The target, a RidA family protein from Collimonas: MLQAVLVPPNASTVYLSGMLPEVSNKDAAQGSLEAYGDTETQTVSVLRRVEAALARQGLAMADVIQLRVYLVADPRNKQQADFAGFQAGYSKFFATKEQPNKPVRAVVQIAGLAPPGALVEIEATAAKVR

The starting design, an 87-residue minibinder: GYELEEEPERVEFKPPVGDLYSGNIYFRLKNGEKVLVHARRVQGKSWRLNIQYEDVLYLTAIEADSLEEVVRKAREAAAEVVREAHA

The site combines the target's N-terminal segment (Met1 to Pro8), a patch around Ala62 and Asp63, the Lys97 to Lys102 loop and the C-terminal end. The binder's fifth strand pairs with the backbone of target Ala4 and Leu6, while its neighboring strands face the rest of the site. All mutations are in the binder. Every structure and outcome here comes from computation, not experiment.

## Step 1

How is binding affected by K14Q, R48Q and E54Q?

Result: It isn't, really, according to the prediction.

Binder Arg48 donates a hydrogen bond to the backbone of target Val129, whereas the shorter Gln48 only grazes Lys128 and Val129. Gln14 rests more fully against target Lys97 than the lysine does, and position 54 makes no lasting contact either way. Gains and losses may cancel. The starting design remains the current lead.

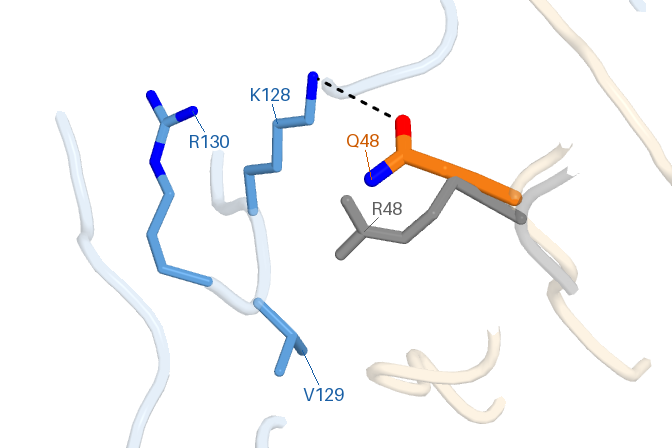
R48Q near target Lys128, Val129 and Arg130, with the old side chain gray, the new one orange and target residues blue. Only one of the repeated predictions is pictured each time, with dashes for its possible hydrogen bonds; the discussion ignores those that don't recur across predictions.

## Step 2

What happens to binding when the binder carries K14R, H38F and Q52E?

Result: Predicted binding improves.

Arg14 hydrogen-bonds to the backbone of target Lys97, which Lys14 only brushes. Phe38 replaces histidine with a more hydrophobic ring against target Pro100. Glu52 keeps the glutamine's contact with target Leu2, and its negative charge adds a salt bridge to Lys102. Any of these could contribute, and all three enter the current lead.

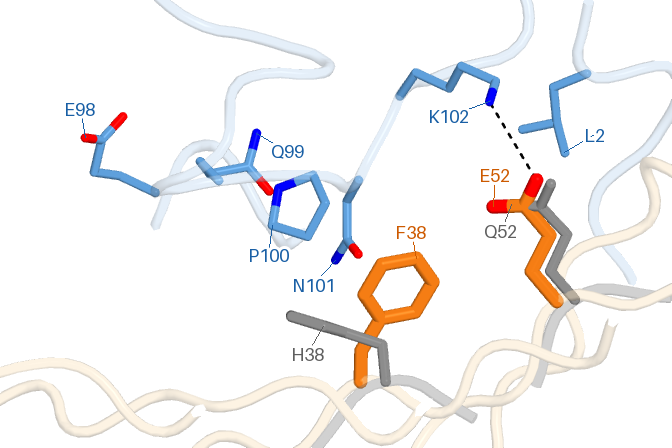
H38F and Q52E with target Leu2 and the Glu98 to Lys102 stretch.

## Step 3

Is binding preserved, improved or reduced following R14K, F38H, E52Q and H86N?

Result: Reduced, in the model.

This reverses the previous step and changes a helix position away from the interface. Lys14 keeps the hydrogen bond to target Lys97 this time, and His38 still meets Pro100. Neutral Gln52, however, loses the bridge to target Lys102 and most of its contact with Leu2, while binder Asp55 loses a backbone bond to Ala4. These losses may explain the drop. The current lead stands.

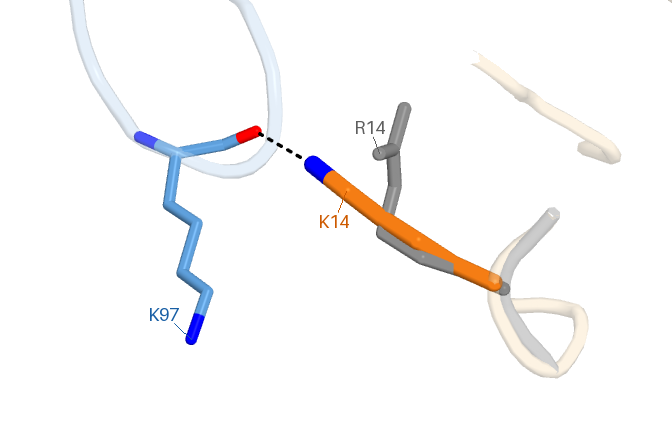
R14K beside target Lys97, with the old binder laid onto the new pose.

## Step 4

How is binding affected by E84R?

Result: Positively, and by a large predicted margin.

Glu84, in the binder's helix, has no regular contact with the target, and Arg84 merely skims target Leu6. Elsewhere, binder Asn24 gains a hydrogen bond to the Lys97 backbone and Phe38 extends its contact to Ala62 and Gln99, though binder Asp55 and Leu59 lose backbone bonds. The effect may be indirect, since the arginine's own contact hardly explains it. E84R joins the current lead.

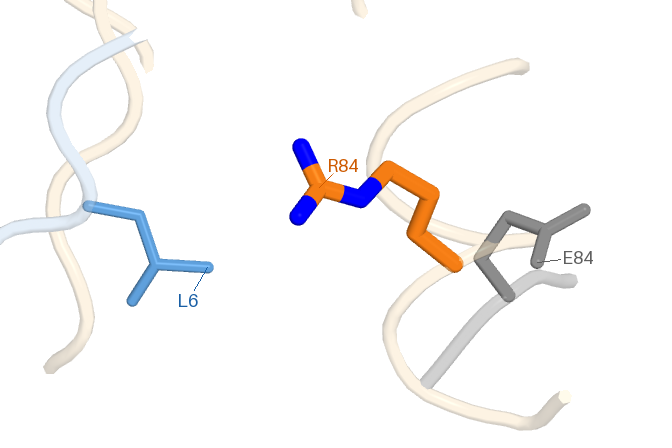
E84R near target Leu6.

## Step 5

What happens to binding when the binder carries T60A?

Result: Binding probably stays level, the model says.

Threonine and alanine at this fifth-strand position both sit at the fringe of target Val129, so the lost hydroxyl and methyl groups seem to do little at the interface. Next door, binder Leu59 shifts from target Val5 to Pro8. The current lead keeps Thr60.

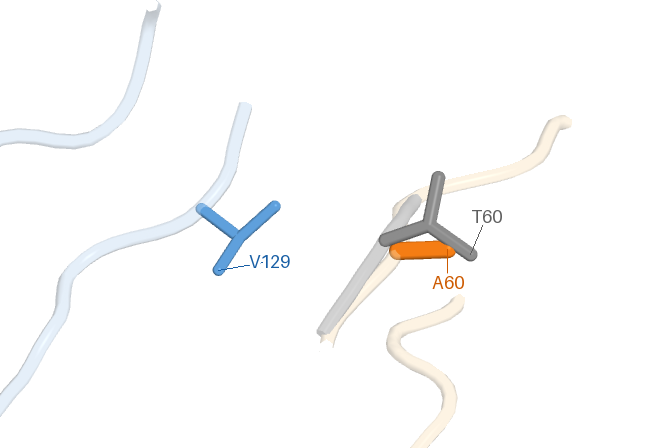
T60A beside target Val129.

## Step 6

Is binding preserved, improved or reduced following F38D, E52D and L59I?

Result: Greatly reduced, as computed.

Asp38 keeps target Pro100 but gives up the phenylalanine's contacts with Ala62 and Gln99. Asp52, one carbon shorter than glutamate, scarcely reaches target Leu2 or Lys102. Ile59 meets target Pro8 in place of Val5 and Val129. Burying a charge where a ring sat could be costly, but the three effects cannot be separated. None is kept.

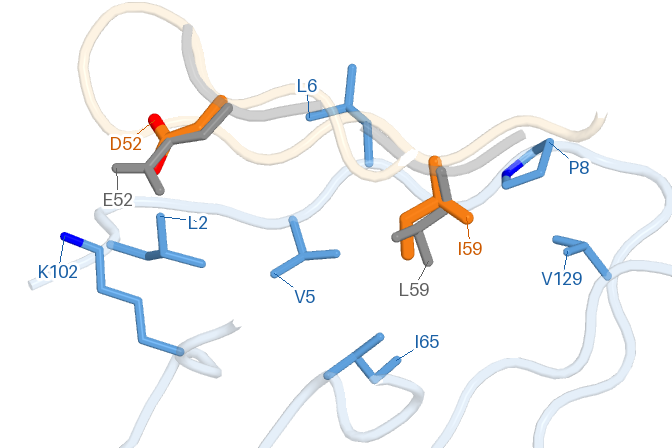
L59I and E52D among target Leu2, Val5, Pro8, Lys102 and Val129.

## Step 7

How is binding affected by E52D, L59P and R84H?

Result: Hardly at all, in the prediction.

Asp52 again loses the bridge to target Lys102. Pro59 retains the leucine's hydrophobic contacts with target Val5 and Val129, and His84 skims Leu6 as arginine does. Binder Phe38 gains contact with Asn101, and Arg48 a hydrogen bond to the Gly58 backbone. The salt bridge thus seems dispensable here, and E52D alone is an unlikely cause of the previous drop. The current lead is unchanged.

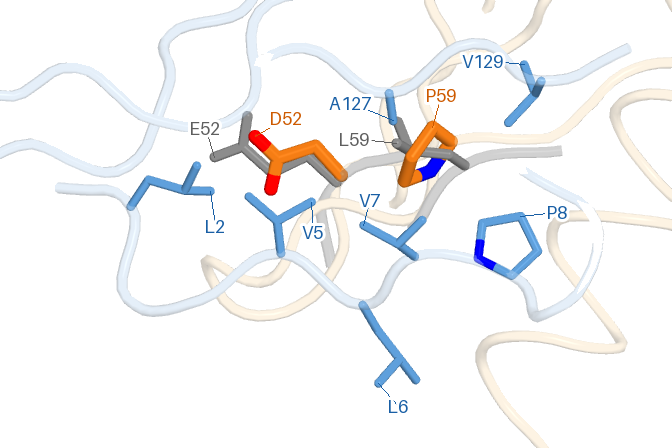
L59P and E52D with target Leu2, Val5 to Pro8, Ala127 and Val129.

## Step 8

What happens to binding when the binder carries F38V, V56P and L57T?

Result: Predicted binding deteriorates sharply.

Val38 touches target Pro100 and Asn101 but leaves Ala62 and Gln99. Thr57 preserves the strand pairing, yet is smaller and more polar than leucine and loses target Val5. Pro56 extends the valine's contact from target Ala4 to Val5 and Leu6, but proline can distort a strand, and neighboring Asp55 loses its backbone bond to Gln3. Binder Glu52 also lets go of Leu2 and Lys102. The damage may be shared, and all three mutations are dropped.

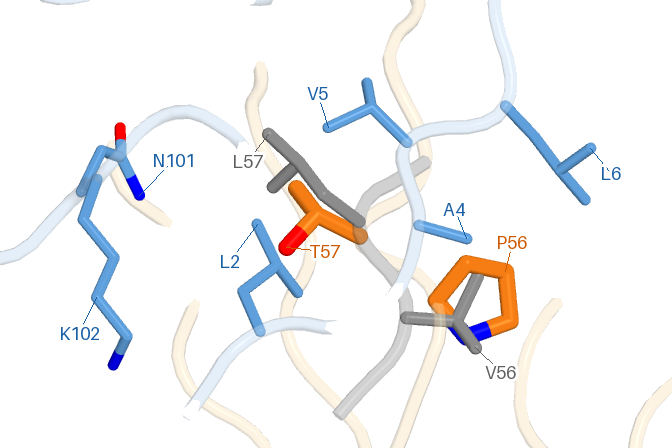
L57T and V56P with target Leu2, Ala4 to Leu6, Asn101 and Lys102.

## Step 9

Is binding preserved, improved or reduced following F38Y?

Result: Reduced, with a large computed loss.

Tyrosine adds only a hydroxyl, yet the ring loses target Ala62 and Gln99, keeping just Pro100. Binder Asn24 also loses its bond to Lys97, and Arg48 its salt bridge to target Asp63. The hydroxyl may find no room, displacing the ring and its surroundings. The current lead keeps Phe38.

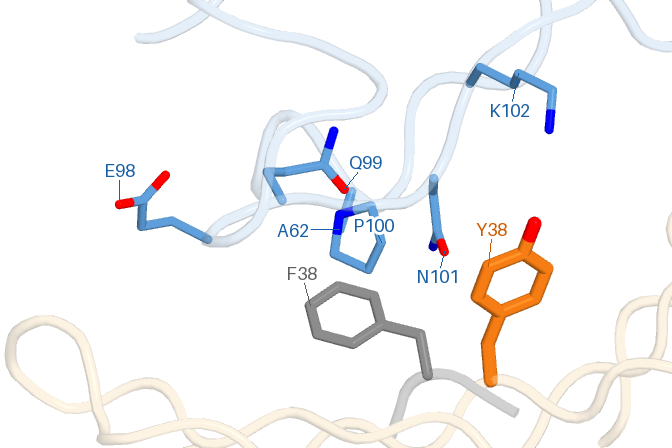
F38Y with target Ala62 and the Glu98 to Lys102 stretch.

## Step 10

How is binding affected by R14Y?

Result: No real change is predicted.

In the current lead, Arg14 lies against target Glu98. Tyr14 does too, and adds a hydrogen bond to the Lys97 backbone without evident benefit. This first-strand position apparently needs no positive charge. Arg14 stays.

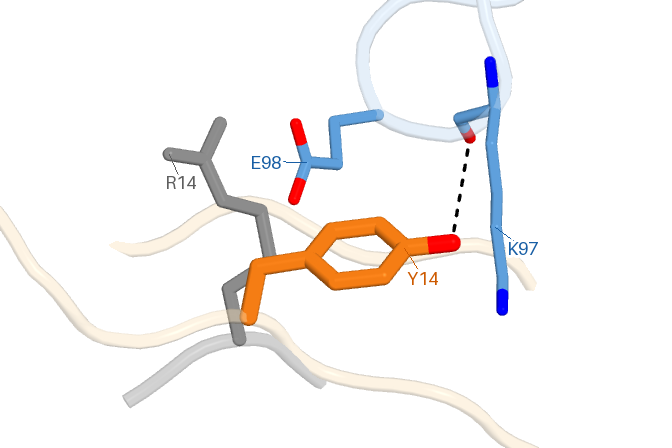
R14Y beside target Lys97 and Glu98.

## Step 11

What happens to binding when the binder carries P16V, E54R, T60A and E63D?

Result: Binding is expected to improve.

Positions 16 and 54 stay clear of the target, and position 60 remains marginal to Val129. Binder Glu63 has no lasting partner, but the shorter Asp63 forms a salt bridge with target Arg130, which also gains a hydrogen bond from binder Ser46. Binder Asn24 and Leu36 settle against Pro100, while Arg48 releases Val129. Engaging Arg130 is a plausible source of the gain, though E63D is not tested alone. All four enter the current lead.

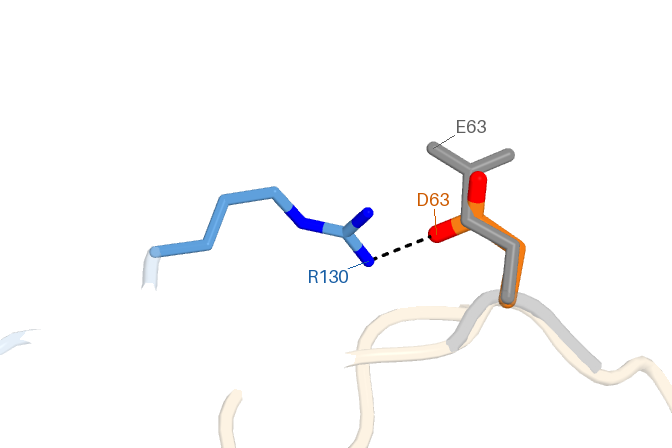
E63D beside target Arg130.

## Step 12

Is binding preserved, improved or reduced following R48N, E52F and A61R?

Result: Reduced, by the model's estimate.

By now, binder Arg48 bonds to the backbones of target Gly58 and Arg130 and pairs with target Asp63. The short, neutral Asn48 does none of this. Phe52 keeps target Leu2 and touches Asn101 but cannot bridge to Lys102.

Arg61 adds contact and a backbone hydrogen bond with target Val129, but places a positive charge beside Arg130, where alanine sits in the current lead. Binder Ser46, Ile62 and Asp63 all lose their bonds to Arg130. Dismantling this network probably outweighs the additions, and the mutations are discarded.

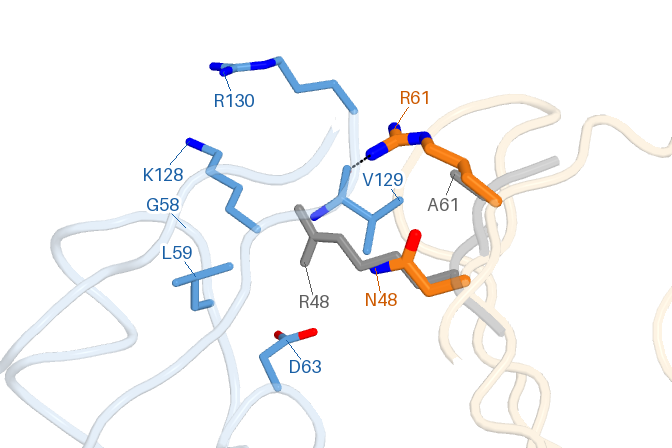
R48N and A61R with target Gly58, Asp63 and Lys128 to Arg130.

## Step 13

How is binding affected by F38H?

Result: It barely moves in the prediction.

His38 keeps target Pro100 and exchanges Ala62 and Gln99 for Asn101, which binder Asn50 also leans against. A compact, flat ring seems sufficient, so losing Ala62 and Gln99 cannot by itself explain the earlier drops. The current lead retains Phe38.

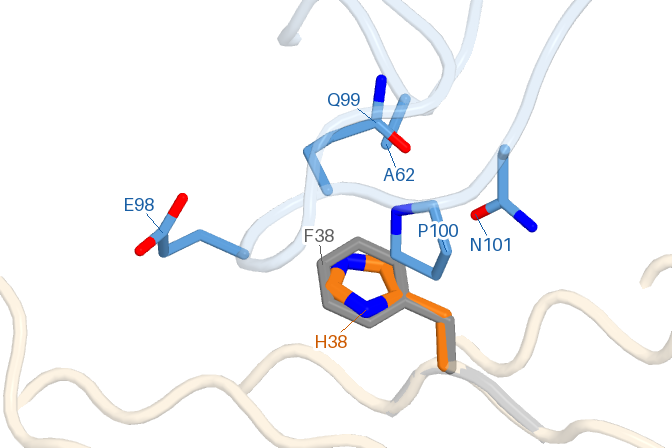
F38H with target Ala62 and the Glu98 to Asn101 stretch.

## Step 14

What happens to binding when the binder carries F38W?

Result: Modelled binding deteriorates.

Trp38 reaches target Ala62, Gln99 and Pro100 just as phenylalanine does. However, binder Asn24 and Leu36 lose Pro100, even as Arg14 gains a bond to the Lys97 backbone. The larger ring may crowd its neighbors off the loop. It is not kept.

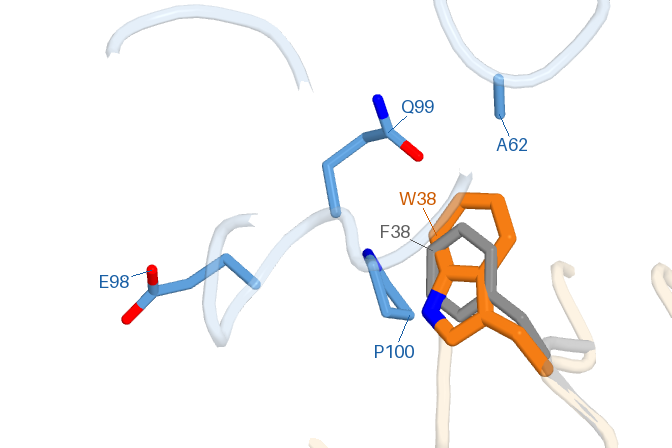
F38W with target Ala62, Glu98, Gln99 and Pro100.

## Step 15

Is binding preserved, improved or reduced following L57F?

Result: Reduced, according to the computation.

Phe57 keeps the leucine's strand pairing and its contacts with target Leu2 and Val5, and adds Asn101. Binder Glu52 loses Leu2, while binder Leu59 trades Pro8 for Val5 and a backbone bond to Leu6. The ring may be too bulky, though the contacts do not clearly explain the loss. Leu57 stays.

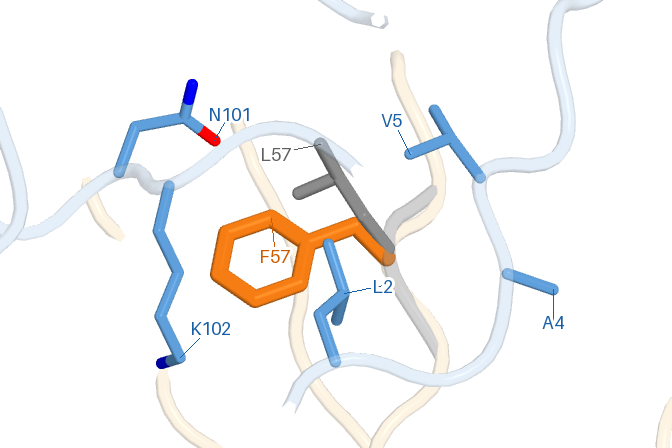
L57F with target Leu2, Ala4, Val5, Asn101 and Lys102.

## Step 16

How is binding affected by A60Q?

Result: Predicted binding is essentially unchanged.

Glutamine only brushes target Val129, like alanine and threonine before it, suggesting that this side chain has little role at the interface. The current lead keeps Ala60.

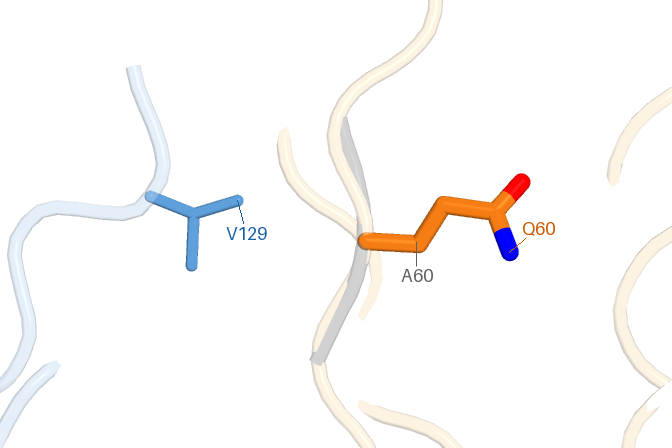
A60Q beside target Val129.

## What this target wants

The best design, from step 11, is: GYELEEEPERVEFRPVVGDLYSGNIYFRLKNGEKVLVFARRVQGKSWRLNIEYRDVLYLAAIDADSLEEVVRKAREAAAEVVRRAHA

It carries K14R, P16V, H38F, Q52E, E54R, T60A, E63D and E84R. Its modelled interface is confident, and its predicted binding is far better than the starting design's.

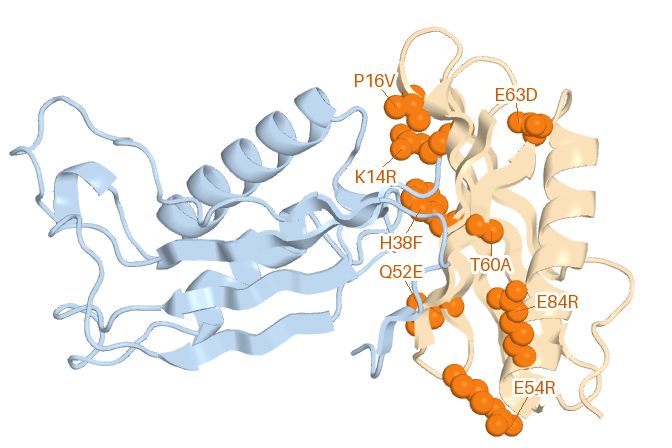
The whole final complex, with the target pale blue, the binder pale orange and side chains that differ from the start as orange spheres.

The predictions favor a binder strand paired with target Ala4 and Leu6, with a medium-sized aliphatic side chain, Leu57, against Leu2 and Val5. Over target Pro100, they favor a flat ring no larger than phenylalanine at position 38, flanked by Asn24 and Leu36.

The favored polar arrangement has binder Arg40 and Arg48 at target Asp63, and binder Ser46, a small Ala61 and Asp63 around target Arg130. Glu52 complements target Lys102, though that bridge appears optional. Arginine is preferred to glutamate at helix position 84 for unclear reasons, while positions 14 and 60 are tolerant.

The predictions argue against tyrosine or tryptophan at 38, phenylalanine at 57, and changes that disrupt the Arg130 network. Aspartate or valine at 38, proline at 56 and threonine at 57 also warrant caution, although each is tested only alongside other mutations.